# Mutating a nanobody against a response regulator receiver domain

The target is a response regulator receiver domain-containing protein from Desulfocapsaceae.

Target sequence: MKKLLYIEDNEAIRDLVRLILARRNDIEMFEAETGSEGIHLAFTIAPDIILVDITLPDMTGNEVLKQLREQVKTATIPAIAISGNGIDDTRHSSPGFDAYLEKPVNITSIYTTIDSLLS

Starting nanobody: QVQLVESGGGLVQPGGSLRLSCAASGIDFENALVGWYRQAPGKQRELVARSLSDDQINYADSVKGRFTISRDNDKSTVYLQMNSLKPEDTAVYYCNIIFFDASRQRYESSWGQGTQVTVSS

Backbone model:
Amino acid sequence: MKKLLYIEDNEAIRDLVRLILARRNDIEMFEAETGSEGIHLAFTIAPDIILVDITLPDMTGNEVLKQLREQVKTATIPAIAISGNGIDDTRHSSPGFDAYLEKPVNITSIYTTIDSLLS
Amino acid sequence: QVQLVESGGGLVQPGGSLRLSCAASGIDFENALVGWYRQAPGKQRELVARSLSDDQINYADSVKGRFTISRDNDKSTVYLQMNSLKPEDTAVYYCNIIFFDASRQRYESSWGQGTQVTVSS
Repeated sequence: MKKLLYIEDNEAIRDLVRLILARRNDIEMFEAETGSEGIHLAFTIAPDIILVDITLPDMTGNEVLKQLREQVKTATIPAIAISGNGIDDTRHSSPGFDAYLEKPVNITSIYTTIDSLLS
Repeated sequence: QVQLVESGGGLVQPGGSLRLSCAASGIDFENALVGWYRQAPGKQRELVARSLSDDQINYADSVKGRFTISRDNDKSTVYLQMNSLKPEDTAVYYCNIIFFDASRQRYESSWGQGTQVTVSS
């Protein structure tokens, strides 16, 4: 069982992603609604992978990544950025993620990206 | 402007069938999470069925095997085929769509006005 942490304040997309991942019996999903909650939860549960929305109510996803990389316990966890902006724009403005996904989310892209980073 | 219009409700005898439709406009329907909820008098609104794709469908236990959700992306319409109807299925049925609004850069949830289904002899 792999642990995935999804950091996203928008309930509608969390609900959608929860449905997408419900078909994966190899993944347990955890959720956080703010960058601060997500960083704390990453430290306590030590997820195998983190999915981070770039726009959060208290900080950017880039700041979430920076703080995760500063702590030994969370520094090596693969992190995926999700944004409404194009992947190239997000990679430029928020560098350092292990992968980038664009909204609207695509089932195949999410699965492929997760599997690539967990392999 | 997002608009959701439900239709197909009505009065039916126990054991009968109805087909609900919800026509959506103003959204990216193909990537939307579409669903049906219902609310009986004095009760909370509850999930009936939700679909993101042909392979990702969720039904409430009380309707599994009797109801089928489907979608027609060309017509931006979601359907609920309701078979073997029981008095307990009596409720207002609401269409719900979760979609990405590119102009606002966020997912939104939108509801229809509802259509009445009454199952009685």

The site spans a helical surface, including the target's Ala12, Asp15, Leu16, Leu19, Ile20 and Arg23, and neighbouring strand and loop residues such as Asn10, Gly84, Lys103 and Pro104. Numbering runs sequentially along each chain, without an antibody scheme.

All structures and outcomes here come from computation, with no affinity measured. Each design mutates the template, meaning the best binder so far, and is compared with it.

## Phe100→Asp and Tyr107→Ala

This variant's predicted interaction loses a great deal of strength against the template, and no reliable pose emerges. In the template, these CDR3 rings both lie against the target's Lys103 and Pro104. Tyr107 also reaches Ala12, Ile13 and Leu16, and hydrogen-bonds to Asn10 and the Val105 backbone. Short side chains presumably cannot cover that surface.

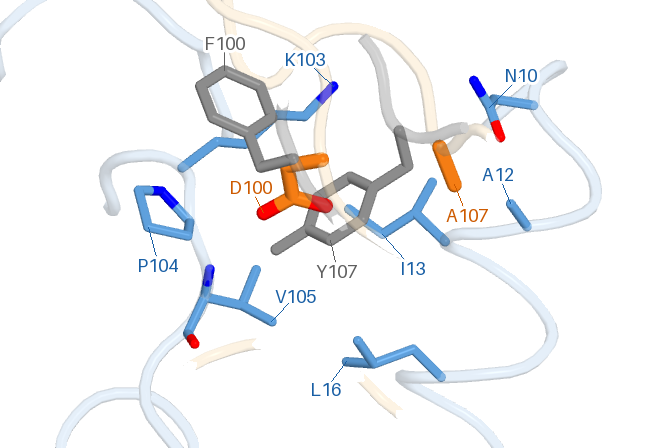
Tyr107→Ala and Phe100→Asp near target Leu16, Lys103 and Pro104, with old side chains gray, new ones orange and target residues blue. The close-ups each come from a single predicted structure, whose polar contacts are dashed; only those that persist from model to model count as bonds in the text.

## Leu33→Arg and Asp55→Leu

Were the binder to take on these mutations, the predicted result would be a loss of binding. Leu33, in CDR1, covers the target's Leu16 and Leu19; arginine meets Pro104 instead, in a shifted pose. Position 55, in CDR2, loses its backbone hydrogen bond to the target's Arg23, and the binder's Arg50 loses its salt bridge to Asp15. Charge probably suits the leucine patch poorly.

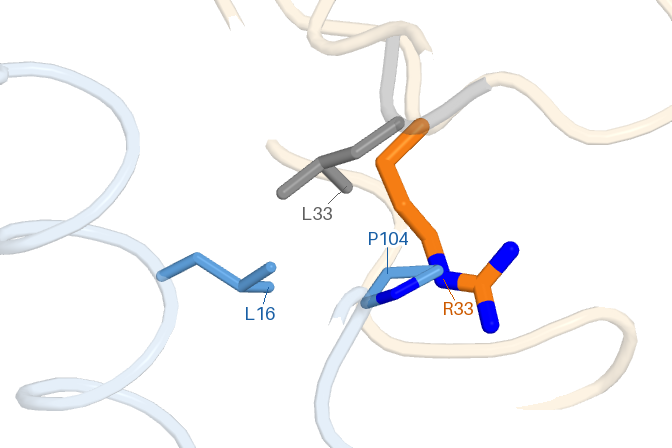
Leu33→Arg with target Leu16 and Pro104.

## Ser53→Trp and Ile98→Tyr

The binder with this pair is predicted to underperform the template badly, and cannot be placed with confidence. The original Ser53 only grazes the target's Ile107, while Ile98, in CDR3, rests against Ala12 and Asp15. Either large ring may crowd the interface.

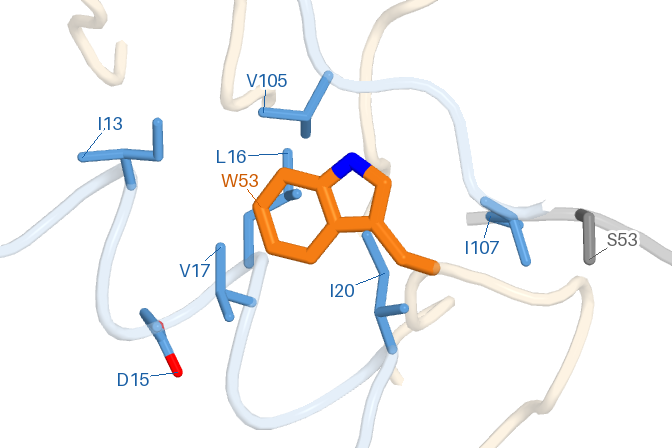
Ser53→Trp among target Leu16, Ile20 and Ile107.

## Ile98→Lys and Tyr107→Met

This design is a much weaker predicted hit than the template, with no dependable pose. Lysine might seem a partner for the target's Asp15, but it replaces a compact hydrophobic contact with Ala12. Methionine lacks both the ring of Tyr107 and the hydroxyl that bonds to the target's Val105 backbone.

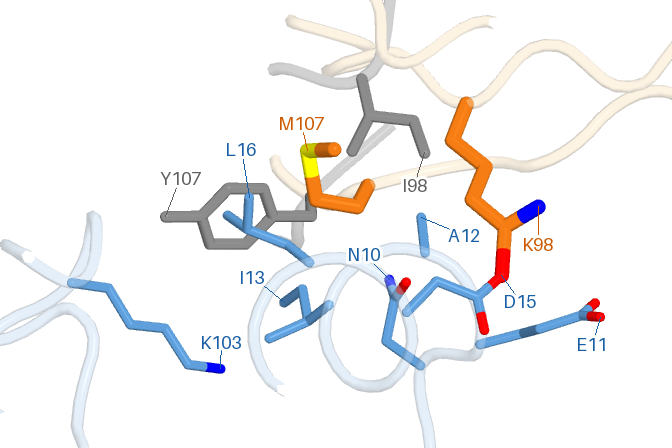
Tyr107→Met and Ile98→Lys near target Ala12, Asp15 and Lys103.

## Leu52→Tyr and Gln105→Pro

With these mutations in place, predicted binding falls sharply and the pose becomes uncertain. Leu52, in CDR2, sits among the target's Leu16, Ile20 and Ile107, where tyrosine may be too bulky. Proline replaces a glutamine lying against the target's Gly84 and could also distort CDR3.

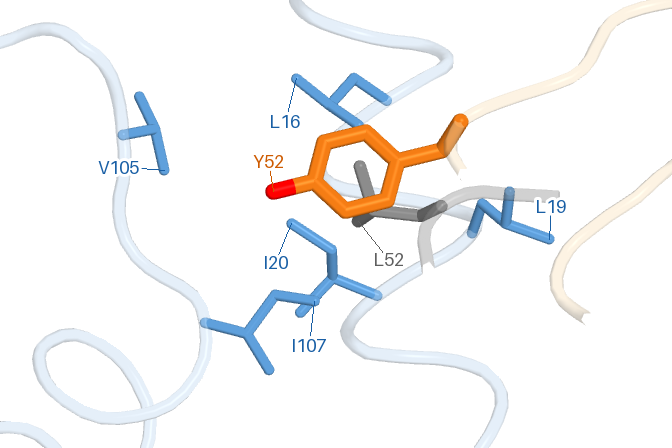
Leu52→Tyr beside target Leu16, Ile20 and Ile107.

## Leu52→Lys and Arg106→Tyr

What this pair does is greatly reduce predicted binding, leaving no trustworthy pose. The binder's Arg106 has only a glancing contact with the target's Asn10 to lose. The likelier cause is Lys52, which would bring a charge into the target's aliphatic cluster.

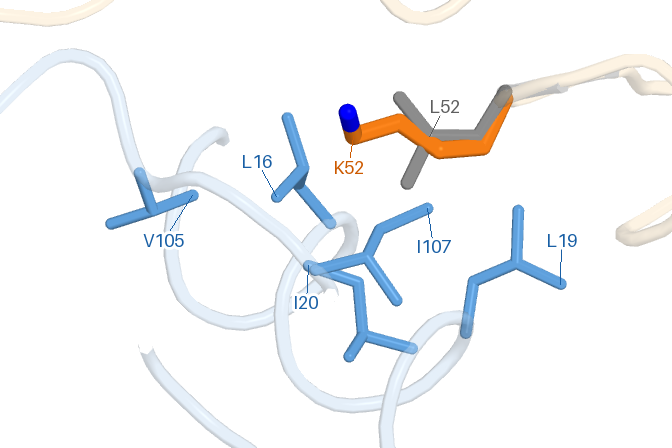
Leu52→Lys beside target Leu16, Ile20 and Ile107.

## Phe100→Tyr and Arg106→Glu

This variant's predicted interaction gains strength over the template. Tyr100 preserves the ring contact with the target's Lys103 and Pro104. Where arginine only brushed the target's Asn10, Glu106 hydrogen-bonds to it and forms a salt bridge with Lys103, although it also approaches the like-charged Glu8.

Nearby, the binder's Gln105 gains hydrogen bonds to Asn85 and the Gly84 backbone, while Tyr107 leaves Ala12. The new polar contacts plausibly explain the gain, though neither mutation is tested alone. Both are carried forward as the new template.

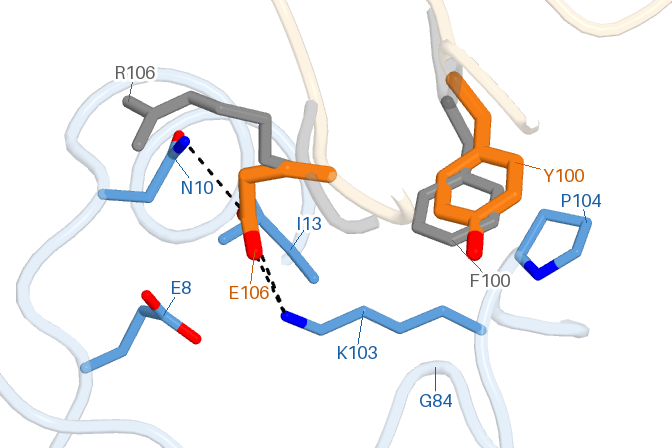
Phe100→Tyr and Arg106→Glu with target Glu8, Asn10, Lys103 and Pro104.

## Leu33→Lys and Glu108→Phe

Adopting these mutations would bring a large loss of predicted binding, with no credible pose. Glu108 is peripheral, just reaching the target's Ala12. Lys33, like arginine earlier, replaces the hydrophobic partner of the target's Leu16 and Leu19 with a charge, and is the more likely culprit.

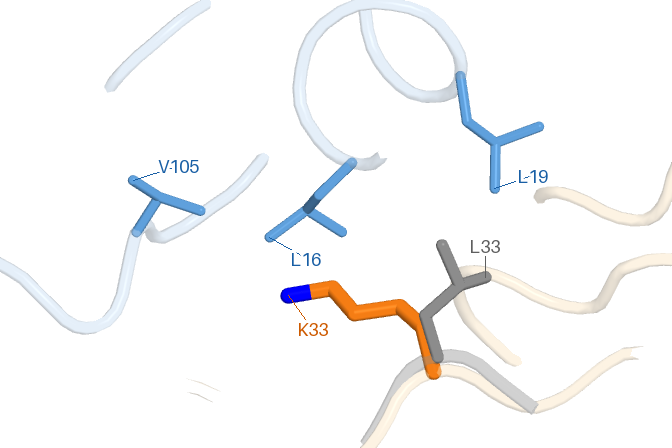
Leu33→Lys near target Leu16, Leu19 and Val105.

## Ser53→Asp and Tyr100→Leu

The binder with these mutations falls far short of the template in predicted binding. Leu100 keeps no stable contact where tyrosine met the target's Lys103 and Pro104, and Asp53 gains only a faint touch on the target's Asn106 and Ile107. The pose shifts, breaking the binder's Arg50 bridge to Asp15. Hydrophobicity alone appears insufficient at position 100.

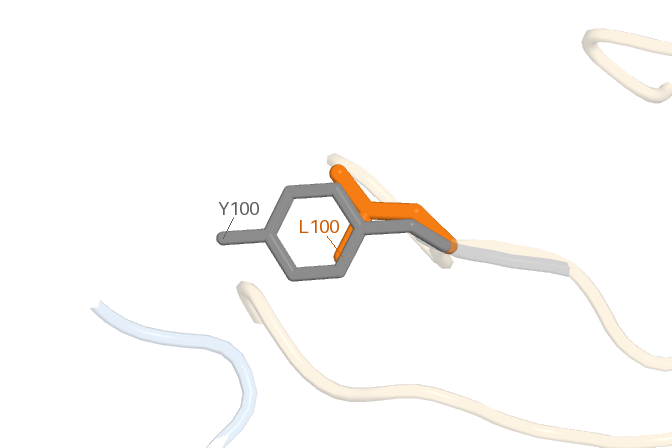
Tyr100→Leu, with no target residue close enough to be drawn.

## Asp55→Tyr and Ile98→Met

This design is a far weaker predicted hit, and its placement is unresolved. Asp55 bonds to the target's Arg23 through its backbone, which tyrosine could in principle also do. Flexible methionine may fit Ala12 and Asp15 less well than branched isoleucine, but the contacts do not settle the cause.

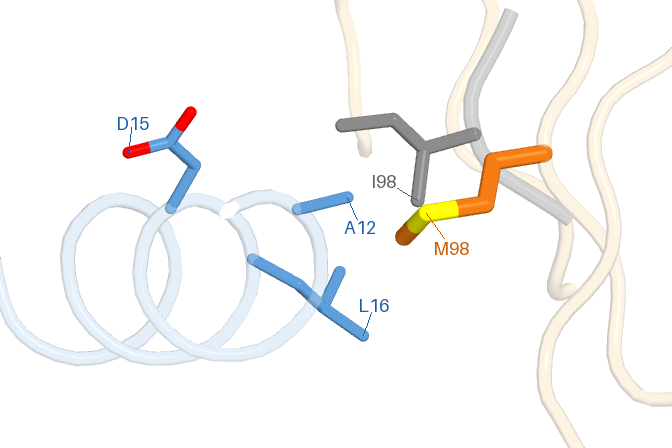
Ile98→Met with target Ala12, Asp15 and Leu16.

## Asp55→Glu and Tyr107→Asp

With these substitutions, predicted binding drops steeply and no convincing pose remains. The mutation at 55 is conservative. Asp107, however, puts a short, charged group where a ring lay against the target's Ile13, Leu16 and Pro104, which probably accounts for most of the loss.

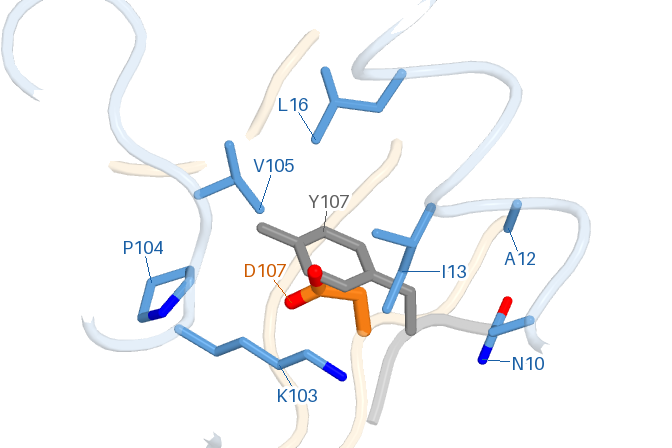
Tyr107→Asp among target Ile13, Leu16, Pro104 and Val105.

## Tyr100→Trp and Ser109→Ile

The effect of this pair is to reduce predicted binding. Trp100 retains the target's Lys103 and Pro104 and extends to Gly84, while Ile109 firms up serine's marginal contact with Ala12. Yet the binder's Gln105 no longer lies against Gly84. The larger ring may displace its neighbour, so added contact need not mean a better fit.

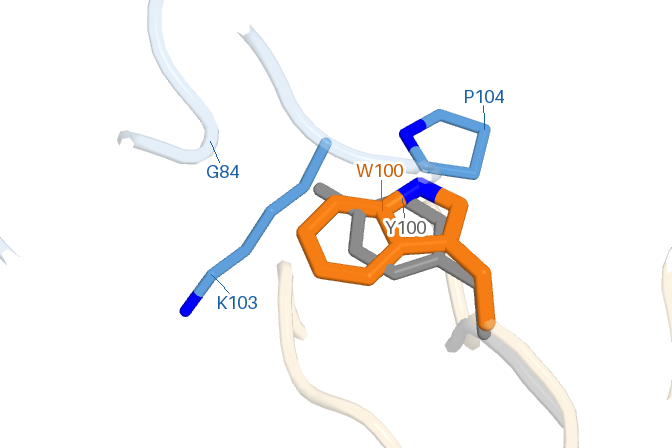
Tyr100→Trp with target Gly84, Lys103 and Pro104.

## Leu52→Met and Asp55→His

This variant's modelled interaction loses strength against the template. His55 keeps the backbone hydrogen bond to the target's Arg23. Met52 still meets Leu16 and Ile107 but misses Ile20, and the binder's Ile98 slips off Asp15. Leucine's branched shape seems to fill this cluster better.

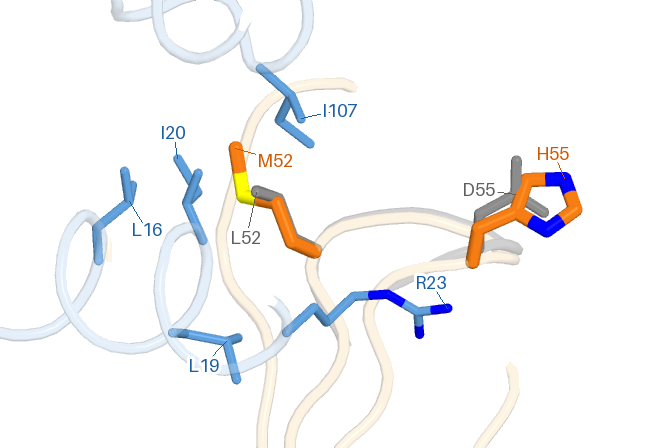
Leu52→Met and Asp55→His near target Leu16, Ile20, Arg23 and Ile107.

## Leu33→Ile and Tyr100→Trp

Were the binder to carry this pair, a large loss of binding would be expected. Ile33 holds the target's Leu16 but releases Leu19, which the binder's Arg50 and Leu52 take up. Leu52 in turn leaves Leu16, and Asp55 loses its bond to Arg23. Trp100 keeps Lys103 and Pro104, but Gln105 again loses its packing against Gly84. This drop exceeds that of the earlier tryptophan design, suggesting that even leucine's isomer fits poorly at 33.

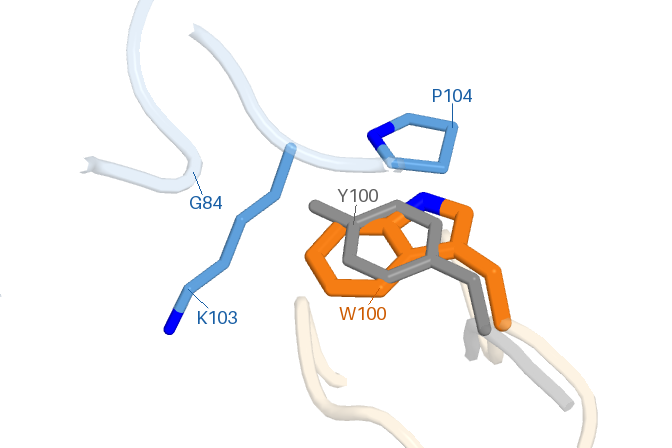
Tyr100→Trp beside target Gly84, Lys103 and Pro104.

## Leu33→Gly and Tyr107→Phe

The binder with these mutations is computed to underperform the template by a wide margin. Glycine abandons the target's Leu16 and Leu19. Phe107 keeps the backbone bond to Asn10 and touches Ile13, Gly84, Lys103 and Pro104, but loses Leu16 and, lacking a hydroxyl, the bond to Val105. The pose shifts, pulling the binder's Leu52 off the target's Ile20 and Ile107. Either mutation could loosen the fit.

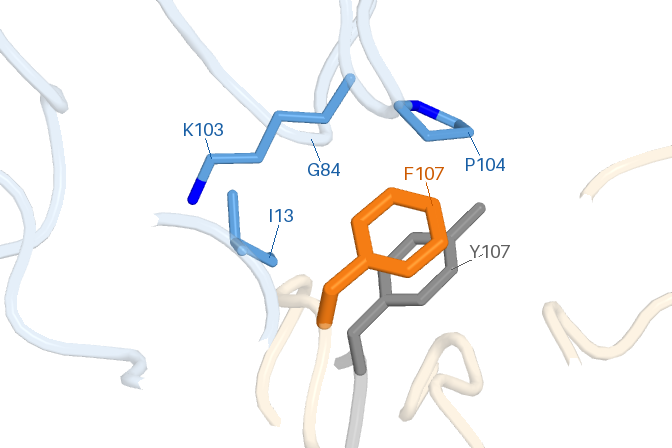
Tyr107→Phe with target Ile13, Gly84, Lys103 and Pro104.

## Tyr100→Gln and Ser109→Thr

This design is a much weaker hit in the prediction, without a settled pose. Threonine is a small change at the interface edge, by the target's Ala12. Glutamine removes the flat ring facing Lys103 and Pro104, probably the greater cost.

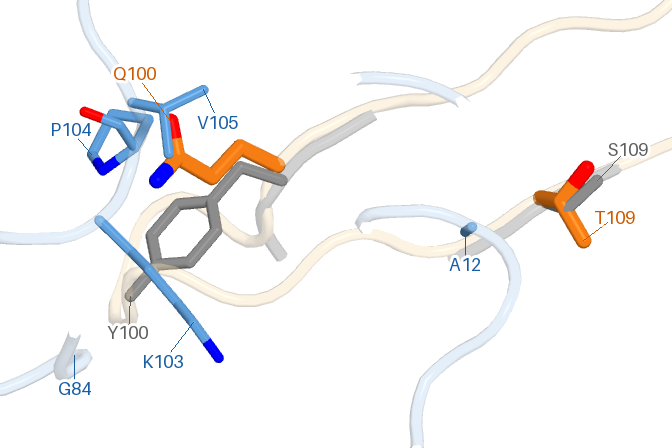
Tyr100→Gln near target Gly84, Lys103 and Pro104.

## Tyr107→Asn and Ser109→Thr

With this pair in place, predicted binding falls heavily and the binder has no reliable placement. Asparagine can hydrogen-bond, but is probably too short and polar to span the target's Ile13, Leu16 and Pro104 as tyrosine does. Thr109 is shared with the previous design, so its contribution cannot be excluded.

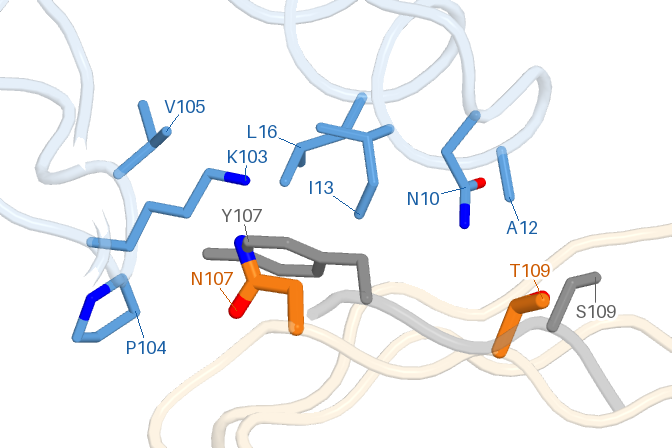
Tyr107→Asn and Ser109→Thr near target Ala12, Ile13, Leu16 and Pro104.

## Glu106→Tyr and Tyr107→Trp

What these mutations do is cut predicted binding severely. Tyr106 gives up glutamate's bonds to the target's Asn10 and Lys103 and merely skims Gly84. Trp107 lies against Lys103 and Pro104 and bonds to the Lys103 backbone, but loses Asn10, Ile13, Leu16 and Val105.

As in the other shifted poses, the binder's framework residues Tyr37 and Arg45 engage the target's Asp15 and Glu11 while Arg50 loses Asp15. The exchange apparently does not compensate.

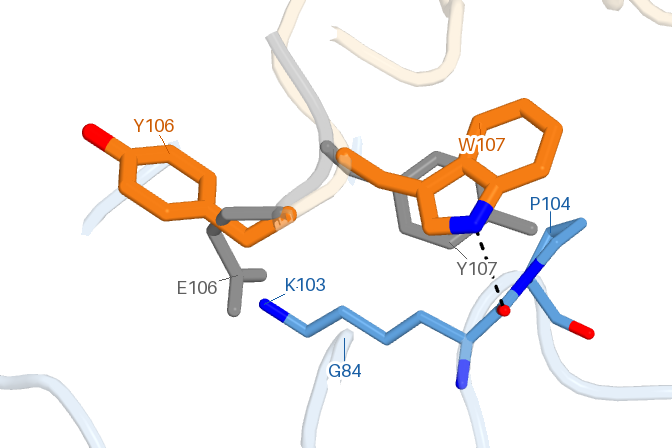
Tyr107→Trp and Glu106→Tyr with target Gly84, Lys103 and Pro104.

## Gln56→Phe and Asn58→Glu

This variant's predicted interaction gains strength over the template. In CDR2, Gln56 touches the target's Arg23 and Ile107 and hydrogen-bonds to Tyr111. Phe56 gives up that bond but lies against all of these residues and Ile20 as well. Glu58 settles against the target's Leu19, which asparagine scarcely reached. Fuller coverage of this largely nonpolar surface probably outweighs the lost bond, although the mutations cannot be credited separately. Both are kept.

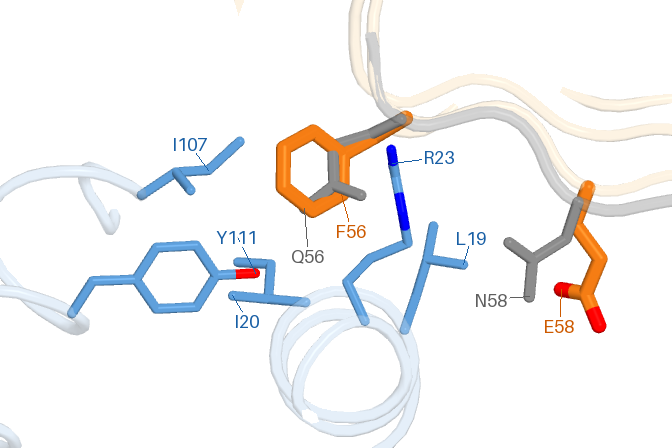
Gln56→Phe and Asn58→Glu with target Leu19, Ile20, Arg23, Ile107 and Tyr111.

## The resulting binder

The best design combines Gln56→Phe, Asn58→Glu, Phe100→Tyr and Arg106→Glu. It is predicted to bind far better than the starting nanobody, with a confidently modelled interface.

Final sequence: QVQLVESGGGLVQPGGSLRLSCAASGIDFENALVGWYRQAPGKQRELVARSLSDDFIEYADSVKGRFTISRDNDKSTVYLQMNSLKPEDTAVYYCNIIFYDASRQEYESSWGQGTQVTVSS

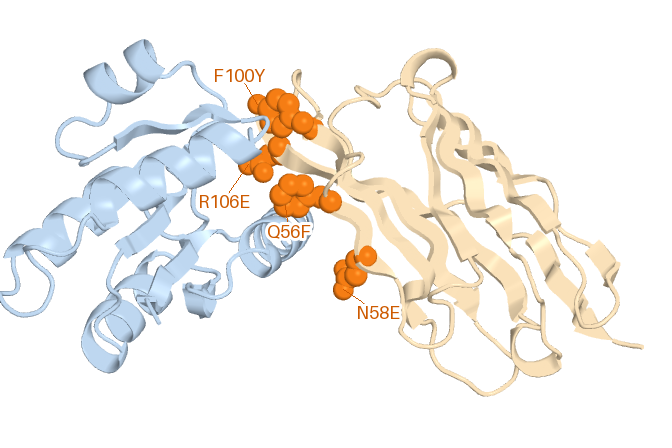
The final complex, with the target pale blue, the binder pale orange and side chains that differ from the start as orange spheres.

## What the target wants

Because the mutations come in pairs, preferences at single positions are inferences.

Along the target's helices, the predictions favor closely fitted hydrophobic side chains: the binder's Leu33 against Leu16 and Leu19, Leu52 against Ile20 and Ile107, and Ile98 against Ala12 and Asp15. They also favor Phe56 over the patch from Ile20 to Tyr111, together with Glu58 alongside Leu19.

Around the target's Lys103 and Pro104, they favor aromatic rings: tyrosine or phenylalanine at binder position 100, and tyrosine at 107, whose hydroxyl reaches the Val105 backbone.

Polar contacts complete the interface. The binder's Arg50 pairs with Asp15, the backbone at 55 bonds to Arg23, and Gln105 bonds to Gly84 and Asn85. Glu106 bonds to Asn10, though in the final model it lacks the Lys103 salt bridge and sits near the target's acidic Glu8 and Asp53.

The predictions argue against charge at binder positions 33, 52 and 98, non-aromatic residues at 100 or 107, and enlarging either ring to tryptophan. Even designs with conservative swaps, such as Leu33→Ile or Leu52→Met, lose predicted binding, so shape appears to matter as much as hydrophobicity.